Shaping a nanobody interface against a Lactobacillus bacteriocin immunity protein

The site on this bacteriocin immunity protein from Lactobacillus poses a problem of charge. It is mostly helical, with aspartates and glutamates mixed among basic and hydrophobic side chains. Covering a carboxylate strips away its water, a cost that a binder generally has to repay with salt bridges or hydrogen bonds.

The target sequence is MLFHKKKLSKENERFKALLDEVLADPAVGRIPALGNLLRMAAKRIAMNEPVAGVAANLTVNIRANYPQSQLPKSVKDLQAELTKYEN

The starting nanobody (VHH) is QVQLQESGGGLVQPGGSLRLSCAASGDISSIRAMGWYRQSPGKQRELVATITVYGGTIHVYSVKGRFTISRENAKNAWYLQMNSLKPEDTGVYYCHARNFYLPESWGQGTQVTVSS

Folding the sequences together gives this model.
């Protein structure tokens, strides 16, 4: 099956790279549900969904499901970046 | 700013190996991830591999198992070990840095040619 490559906005490309970097962290791999949440976000970004909406969804879902002490440093750095996309 | 300088490209036969080097200078403490991209004639620049400050690596499917990205912390240098080279790997290879609070940086590129 062939997929036509879709051009992403520069904002989506930057955010996708950030998500892919966090997903590459072995510590995230040891928390499967967190990895799944991030992969779904990356898929939405790859489909050119607006970053602000995807970032807001991630913020709510991470906060609702994970205490700060449980989060890998890569995800804590992501959370700081998410605030920039939310305003 | 981060300045990047690639080296190690050249002409090699199919099945051969090359090791690309990227030396970083300037505001290197700001680097979040280092990547190698390549561009074949008439095509868009594409990601080959990335290594992050968290220790994760990403290799695209076409090079997985053949190419390995690595970092030498003491020298502020990053490497791409390319084994089992194929003619389709021919292109200009660029070192790339993504930074926390600074614009991304690109090297000037090094030519890799795989030809019988």
């Amino acid at each position: 099956m062939l997929f036509h490559k879709k051009k992403l906005s520069k904002e989506n490309e930057r955010f996708k790279a950030l998500l892919d970097e966090v997903l590459a962290d072995p510590a995230v791999g040891r928390i499967p549900a967190l990895g799944n949440l991030l992969r779904m976000a990356a898929k939405r970004i790859a489909m050119n969904e607006p970053v602000a909406g995807v970032a807001a969804n991630l913020t709510v879902n991470i906060r609702a499901n994970y205490p700060q002490s449980q989060l890998p440093k890569s995800v804590k750095d992501l959370q700081a970046e998410l605030t920039k996309y939310e305003n | 700013q981060v300045q990047l300088q690639e080296s190690g490209g050249g002409l090699v036969q199919p099945g051969g190996s090359l090791r690309l080097s990227c030396a970083a200078s300037g505001d290197i403490s700001s680097i979040r991830a280092m990547g190698w991209y390549r561009q074949s004639p008439g095509k868009q620049r594409e990601l080959v591999a990335t290594i992050t400050v968290y220790g994760g690596t990403i290799h695209v499917y076409s090079v997985k198992g053949r190419f390995t990205i690595s970092r030498e912390n003491a020298k502020n240098a990053w490497y791409l070990q390319m084994n089992s080279l194929k003619p389709e790997d021919t292109g200009v290879y660029y070192c790339h840095a993504r930074n926390f609070y600074l614009p991304e940086s690109w090297g000037q590129g090094t030519q890799v040619t795989v030809s019988s």

All structures and changes in binding here come from computation, not measurement. Numbering runs sequentially along each chain and follows no antibody scheme.

In the starting model, binder Arg32 in CDR1 and Arg98 in CDR3 both form salt bridges with target Glu21, while binder Ala33 and Thr52 rest against it. In CDR2, Tyr54 hydrogen bonds to target Asp77, and Ile58 lies over target Asp20 and Ala24. Tyr101 in CDR3 leans on target Lys84. Each round is compared with the parent sequence, meaning the best design so far.

Round 1 combines R32M and I58K, and predicted affinity decreases sharply. Methionine could mimic the contact of Arg32 with target Leu18, but not its salt bridge to Glu21, and lysine puts a charge where Ile58 offers a nonpolar surface. The variant has no reliable modelled pose, and this round cannot divide the blame.

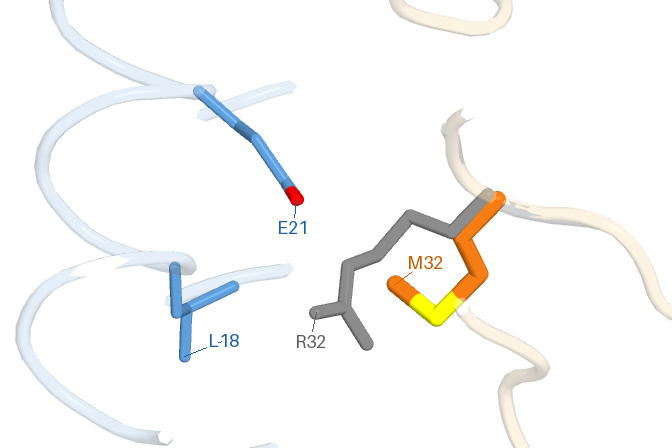
R32M overlaid on the parent pose near target Leu18 and Glu21, with the old side chain gray, the new one orange and target residues blue. In every panel, a dashed line is a polar contact in that particular model; only those that persist from model to model count as bonds in the text.

Round 2 tries R98E, which is predicted to be strongly deleterious. Arg98 lies against target Ala17 and pairs with Glu21. No dependable complex emerges with glutamate, probably because an attraction becomes a repulsion between two carboxylates.

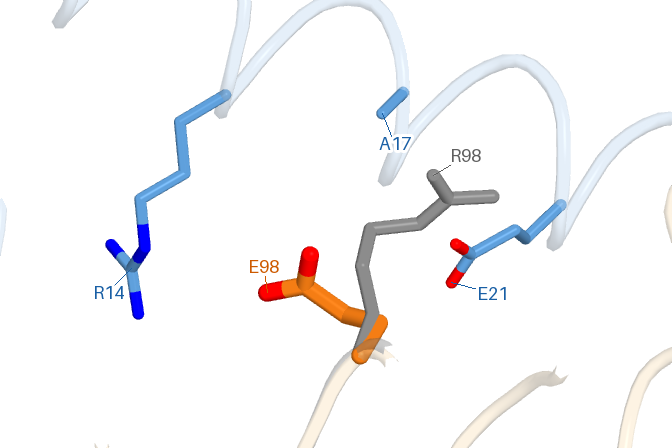
R98E overlaid on the parent pose, with target Arg14, Ala17 and Glu21.

In round 3, I58A with Y101L comes out far behind in the prediction. Alanine removes most of the side chain covering target Asp20 and Ala24, and leucine replaces the ring beside target Lys84. Lost packing is a plausible cause, but the pose is uncertain and neither substitution is isolated.

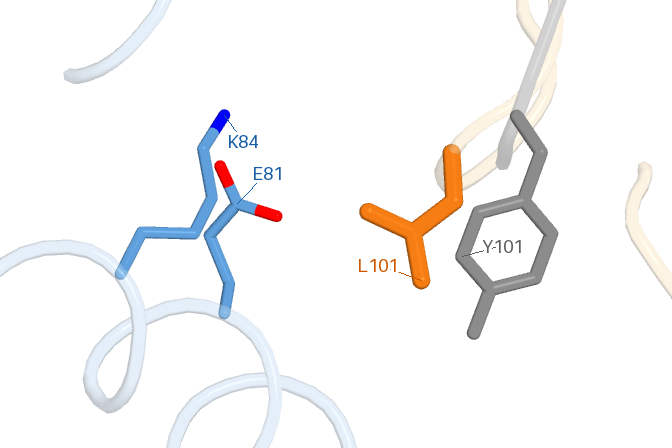
Y101L beside target Glu81 and Lys84.

Round 4 pairs Y54I with Y101N, giving a large decrease in predicted affinity. Tyr54 sits among target Asp25, Lys73, Ser74 and Asp77, and isoleucine has neither its reach nor a group to hydrogen bond with Asp77. The ring next to target Lys84 goes too, so either loss could explain why the binder finds no clear placement.

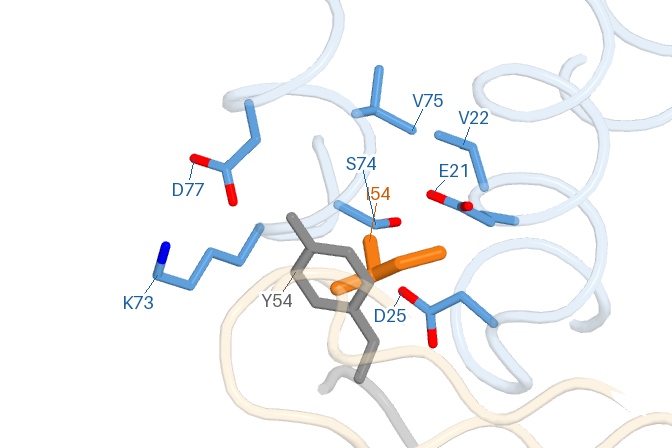
Y54I overlaid on the parent pose, with target residues including Asp25, Lys73, Ser74 and Asp77.

Round 5 makes the substitution R98K, and predicted affinity decreases. Lysine keeps the positive charge facing target Glu21, yet the pose becomes unreliable. This suggests that charge alone is insufficient, and that arginine's length and flat guanidinium group, with its several hydrogen bond donors, also matter.

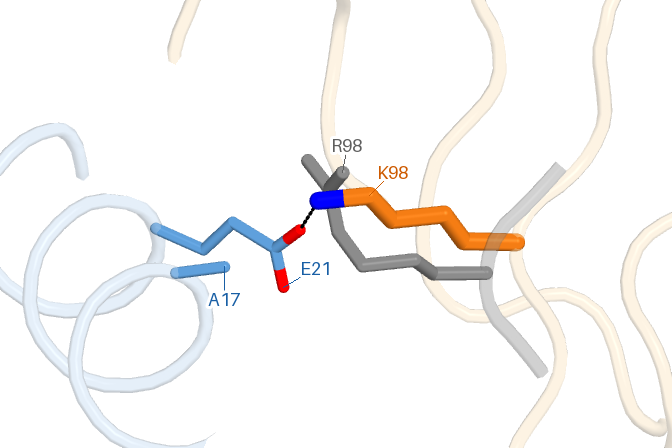
R98K with target Ala17 and Glu21.

Round 6 brings T52R and Y101N, a pair predicted to be highly deleterious. Thr52 in CDR2 touches target Glu21, which already has two arginine partners. A third might crowd and repel them, although without a trustworthy pose, and with Tyr101 also replaced, that remains a guess.

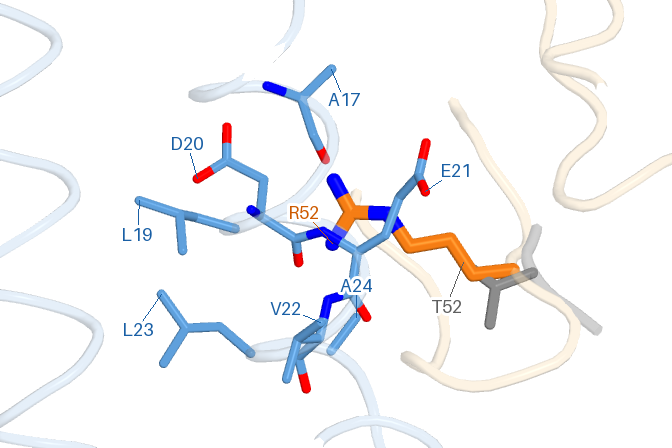
T52R overlaid on the parent pose, with target residues including Asp20, Glu21 and Ala24.

With R32Y and Y101L in round 7, the design falls far behind in the prediction. Tyrosine could in principle lie against target Leu18, but it cannot balance the charge of Glu21 as Arg32 does. No convincing pose results, and the share owed to Leu101 is unknown.

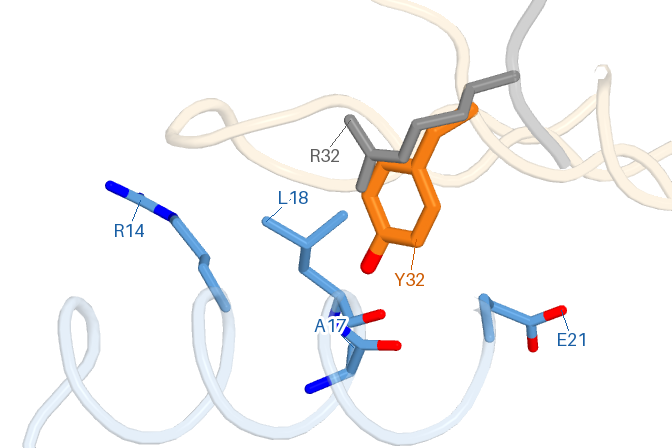
R32Y among target Arg14, Ala17, Leu18 and Glu21.

Round 8 tests I58K alone, and predicted affinity decreases steeply. Lysine might look like a partner for nearby target Asp20, but the model settles on no arrangement that supports this. The branched hydrocarbon of Ile58 seems better suited to covering Asp20 and Ala24 than a flexible, charged chain.

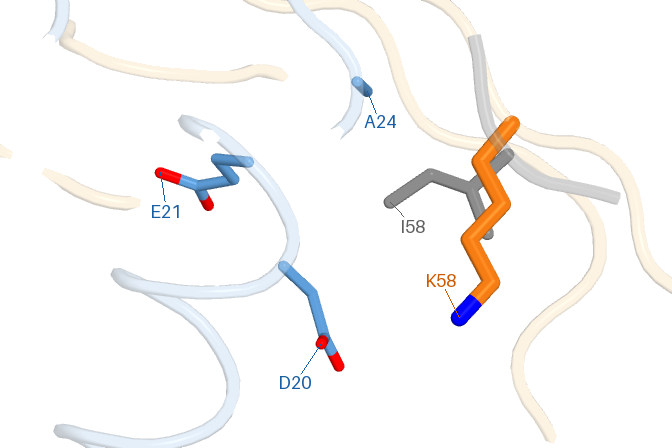
I58K near target Asp20, Glu21 and Ala24.

Round 9 introduces R32N, which is predicted to be very deleterious. Asparagine is polar but short and neutral, so it gives up the salt bridge to target Glu21 and probably the contact with Leu18. The binder no longer has a well-defined position.

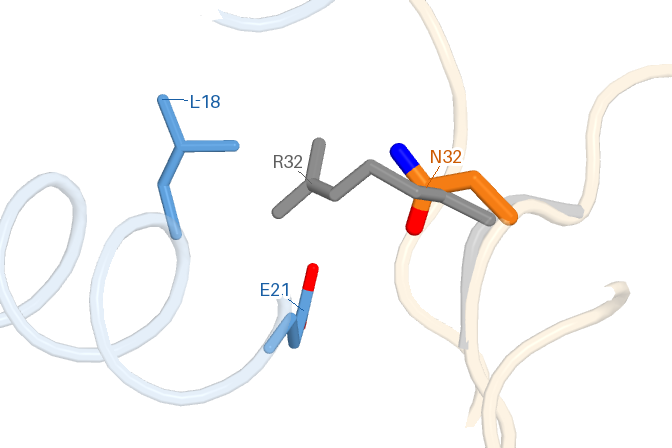
R32N overlaid on the parent pose, with target Leu18 and Glu21.

In round 10, R32T comes out far behind in the prediction. Threonine offers a methyl and a hydroxyl, but no credible pose forms. Arginine apparently does two jobs here, lying along target Leu18 while delivering a charge to Glu21.

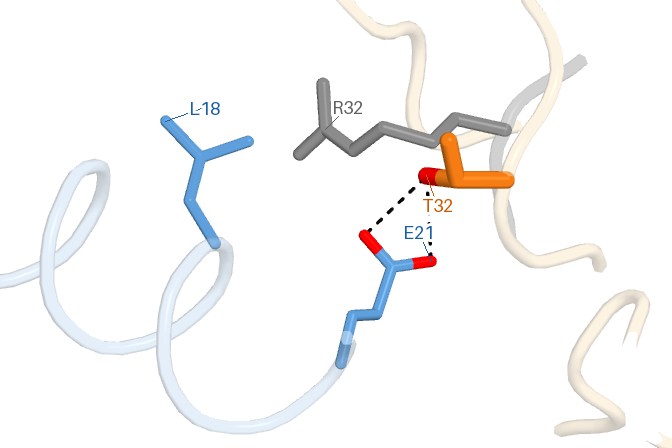
R32T beside target Leu18 and Glu21.

Round 11 makes G56K in CDR2, and predicted affinity decreases. Gly56 only grazes target Ala24 and Pro26, so lost contacts hardly explain the result or the uncertain pose. The loop may need a backbone shape that favors glycine, or may lack room for a long side chain.

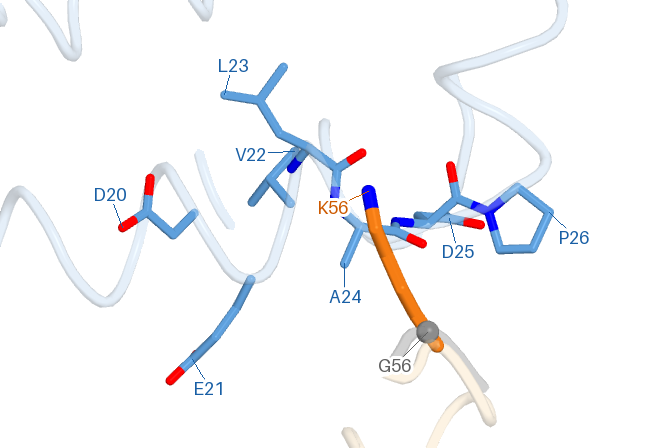
G56K overlaid on the parent pose, along target Asp20 through Pro26.

For I58Y in round 12, the prediction is a large decrease in affinity. A bulky ring replaces isoleucine over target Asp20 and Ala24, and the complex becomes poorly defined. Together with the lysine result, this suggests a preference for a medium-sized aliphatic side chain. The starting design is still the parent sequence.

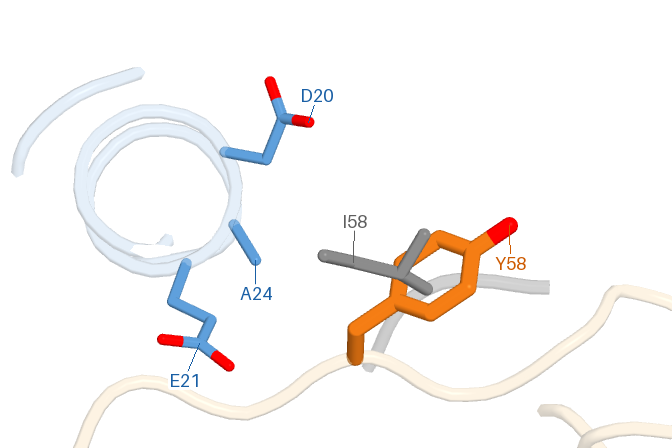
I58Y with target Asp20, Glu21 and Ala24.

Round 13 combines N99L and Y101G in CDR3, and predicted affinity increases. Neither asparagine nor leucine at 99 makes lasting contact with the target. Gly101 gives up the tyrosine's contact with target Lys84 and only brushes Glu81, while binder Arg98 gains packing against target Glu21. The loop may be settling more favorably, but neither substitution can be credited alone. Tyr101 is evidently dispensable in this setting, and both substitutions enter the parent sequence.

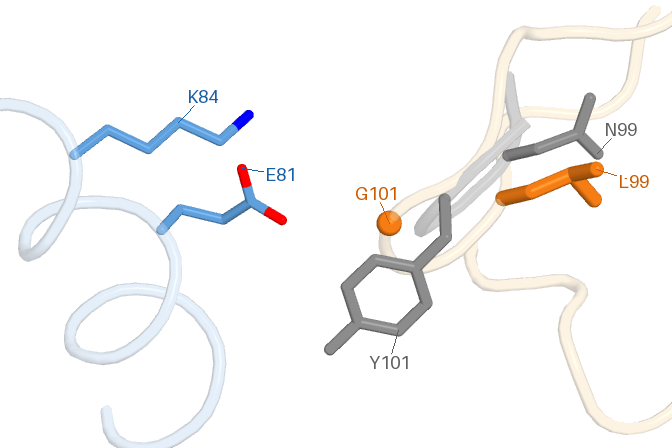
Y101G and N99L, with target Glu81 and Lys84.

Round 14 applies G56K to the new parent sequence, where it is predicted to be strongly deleterious. The glancing contact of Gly56 with target Ala24 and Pro26 again gives way to an unreliable pose. Changing CDR3 has not rescued this substitution, which fits a problem local to CDR2.

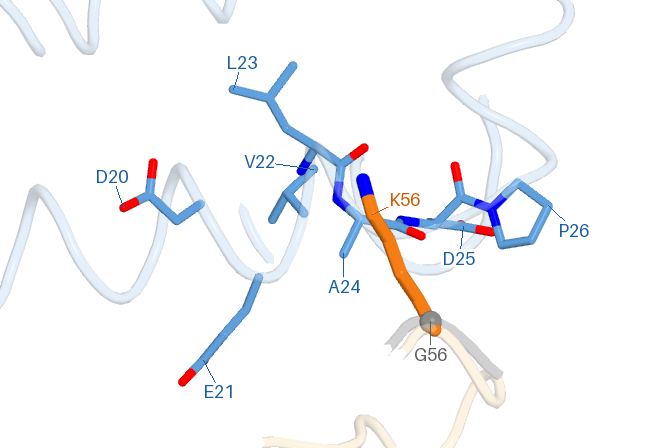
G56K overlaid on the updated parent pose, along target Asp20 through Pro26.

In round 15, P103G comes out ahead in the prediction. Neither residue at this CDR3 position steadily touches the target, but neighboring binder Leu102 now rests against target Tyr85. Proline restricts the backbone and glycine frees it, which may let the leucine reach the aromatic ring. P103G is carried forward.

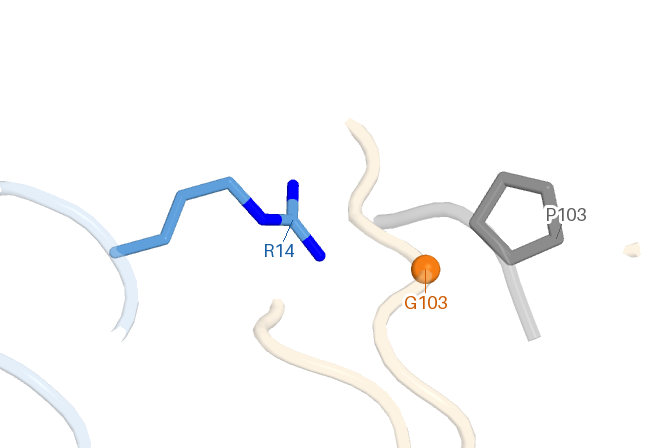
P103G, shown with target Arg14.

Round 16 tests Y54I by itself, and predicted affinity decreases greatly. The ring that spans target Asp25, Lys73, Ser74 and Asp77 is gone, as is the hydroxyl available to Asp77, and no dependable pose remains. Hydrophobicity alone appears inadequate in these polar surroundings.

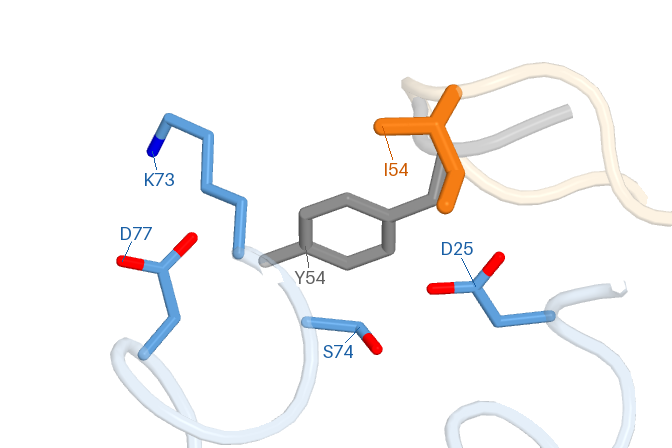
Y54I overlaid on the parent pose, with target Asp25, Lys73, Ser74 and Asp77.

Round 17 tries Y54W, which is predicted to be beneficial. Tryptophan keeps the contacts with target Asp25, Ser74 and Asp77, including a hydrogen bond to Asp77, and trades Lys73 for Glu21 and Val22. The indole probably suits the site because it retains a donor while extending a larger face toward the nonpolar valine. Elsewhere, binder Ala33, Arg98 and Phe100 pick up packing against target Glu21, Ala17 and Glu81 respectively, while binder Thr50 and Ile58 lose theirs with Glu21. Y54W joins the parent sequence.

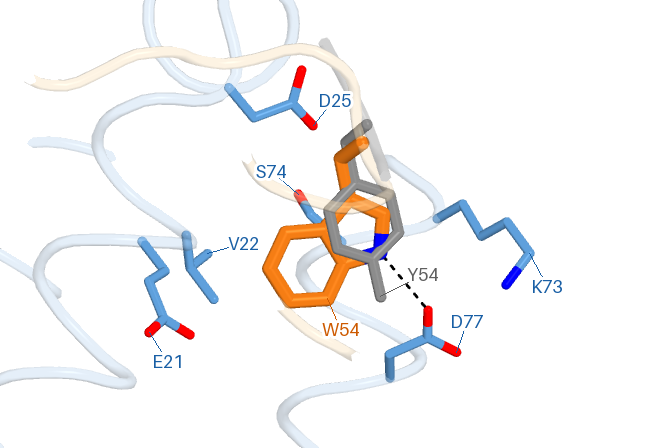
Y54W among target Glu21, Val22, Asp25, Lys73, Ser74 and Asp77.

Round 18 makes R98W, and the variant comes out far behind in the prediction. Tryptophan might cover target Ala17, but it cannot form the salt bridge to Glu21, and the binder's placement becomes uncertain. As with glutamate and lysine, the likely shortfall is the loss of arginine's combination of charge and shape.

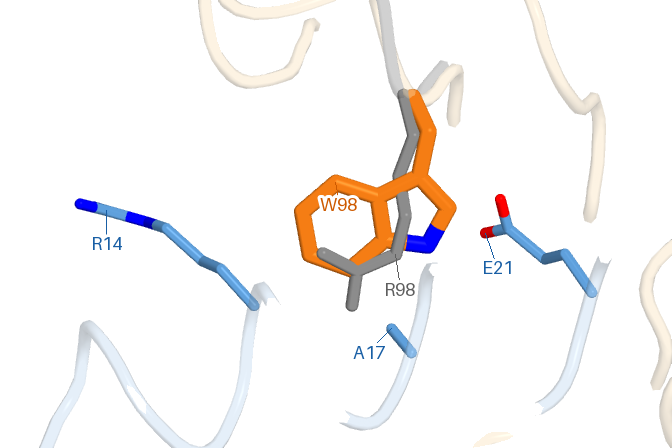
R98W overlaid on the parent pose, with target Arg14, Ala17 and Glu21.

The best design is the one from round 17, carrying Y54W, N99L, Y101G and P103G. It comes out far ahead of the start in the prediction, with a confidently modelled interface. Its sequence is QVQLQESGGGLVQPGGSLRLSCAASGDISSIRAMGWYRQSPGKQRELVATITVWGGTIHVYSVKGRFTISRENAKNAWYLQMNSLKPEDTGVYYCHARLFGLGESWGQGTQVTVSS

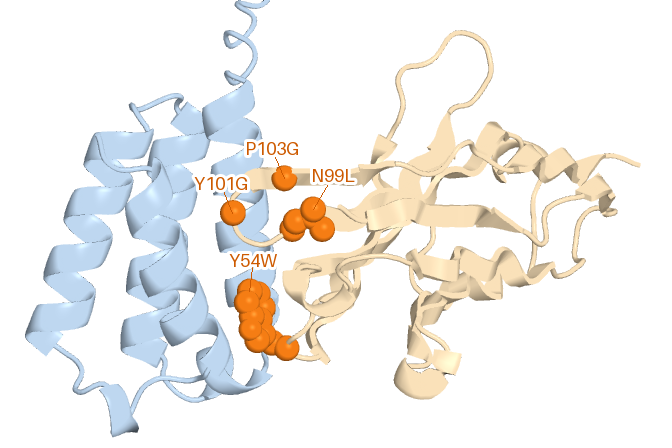
The final complex, with the target pale blue, the binder pale orange and side chains that differ from the start as orange spheres.

Against this target, the predictions favor a binder built around target Glu21, with arginines at binder positions 32 and 98 forming salt bridges and the small Ala33 and Thr52 alongside. In CDR2 they favor an aromatic hydrogen bond donor at 54 facing target Asp77, with tryptophan ahead of tyrosine, and isoleucine at 58 over target Asp20 and Ala24.

In CDR3 they favor glycine at 103 and the combination of Leu99 and Gly101. In that loop, Phe100 lies against target Asp77 and Glu81, the Gly101 backbone hydrogen bonds to Glu81, and Leu102 covers target Lys84 and Tyr85. The predictions argue against replacing either arginine, putting isoleucine at 54 or putting tyrosine at 58. They also argue against adding positive charge simply because the site is rich in acids, since lysine at either 56 or 58 lowers predicted affinity.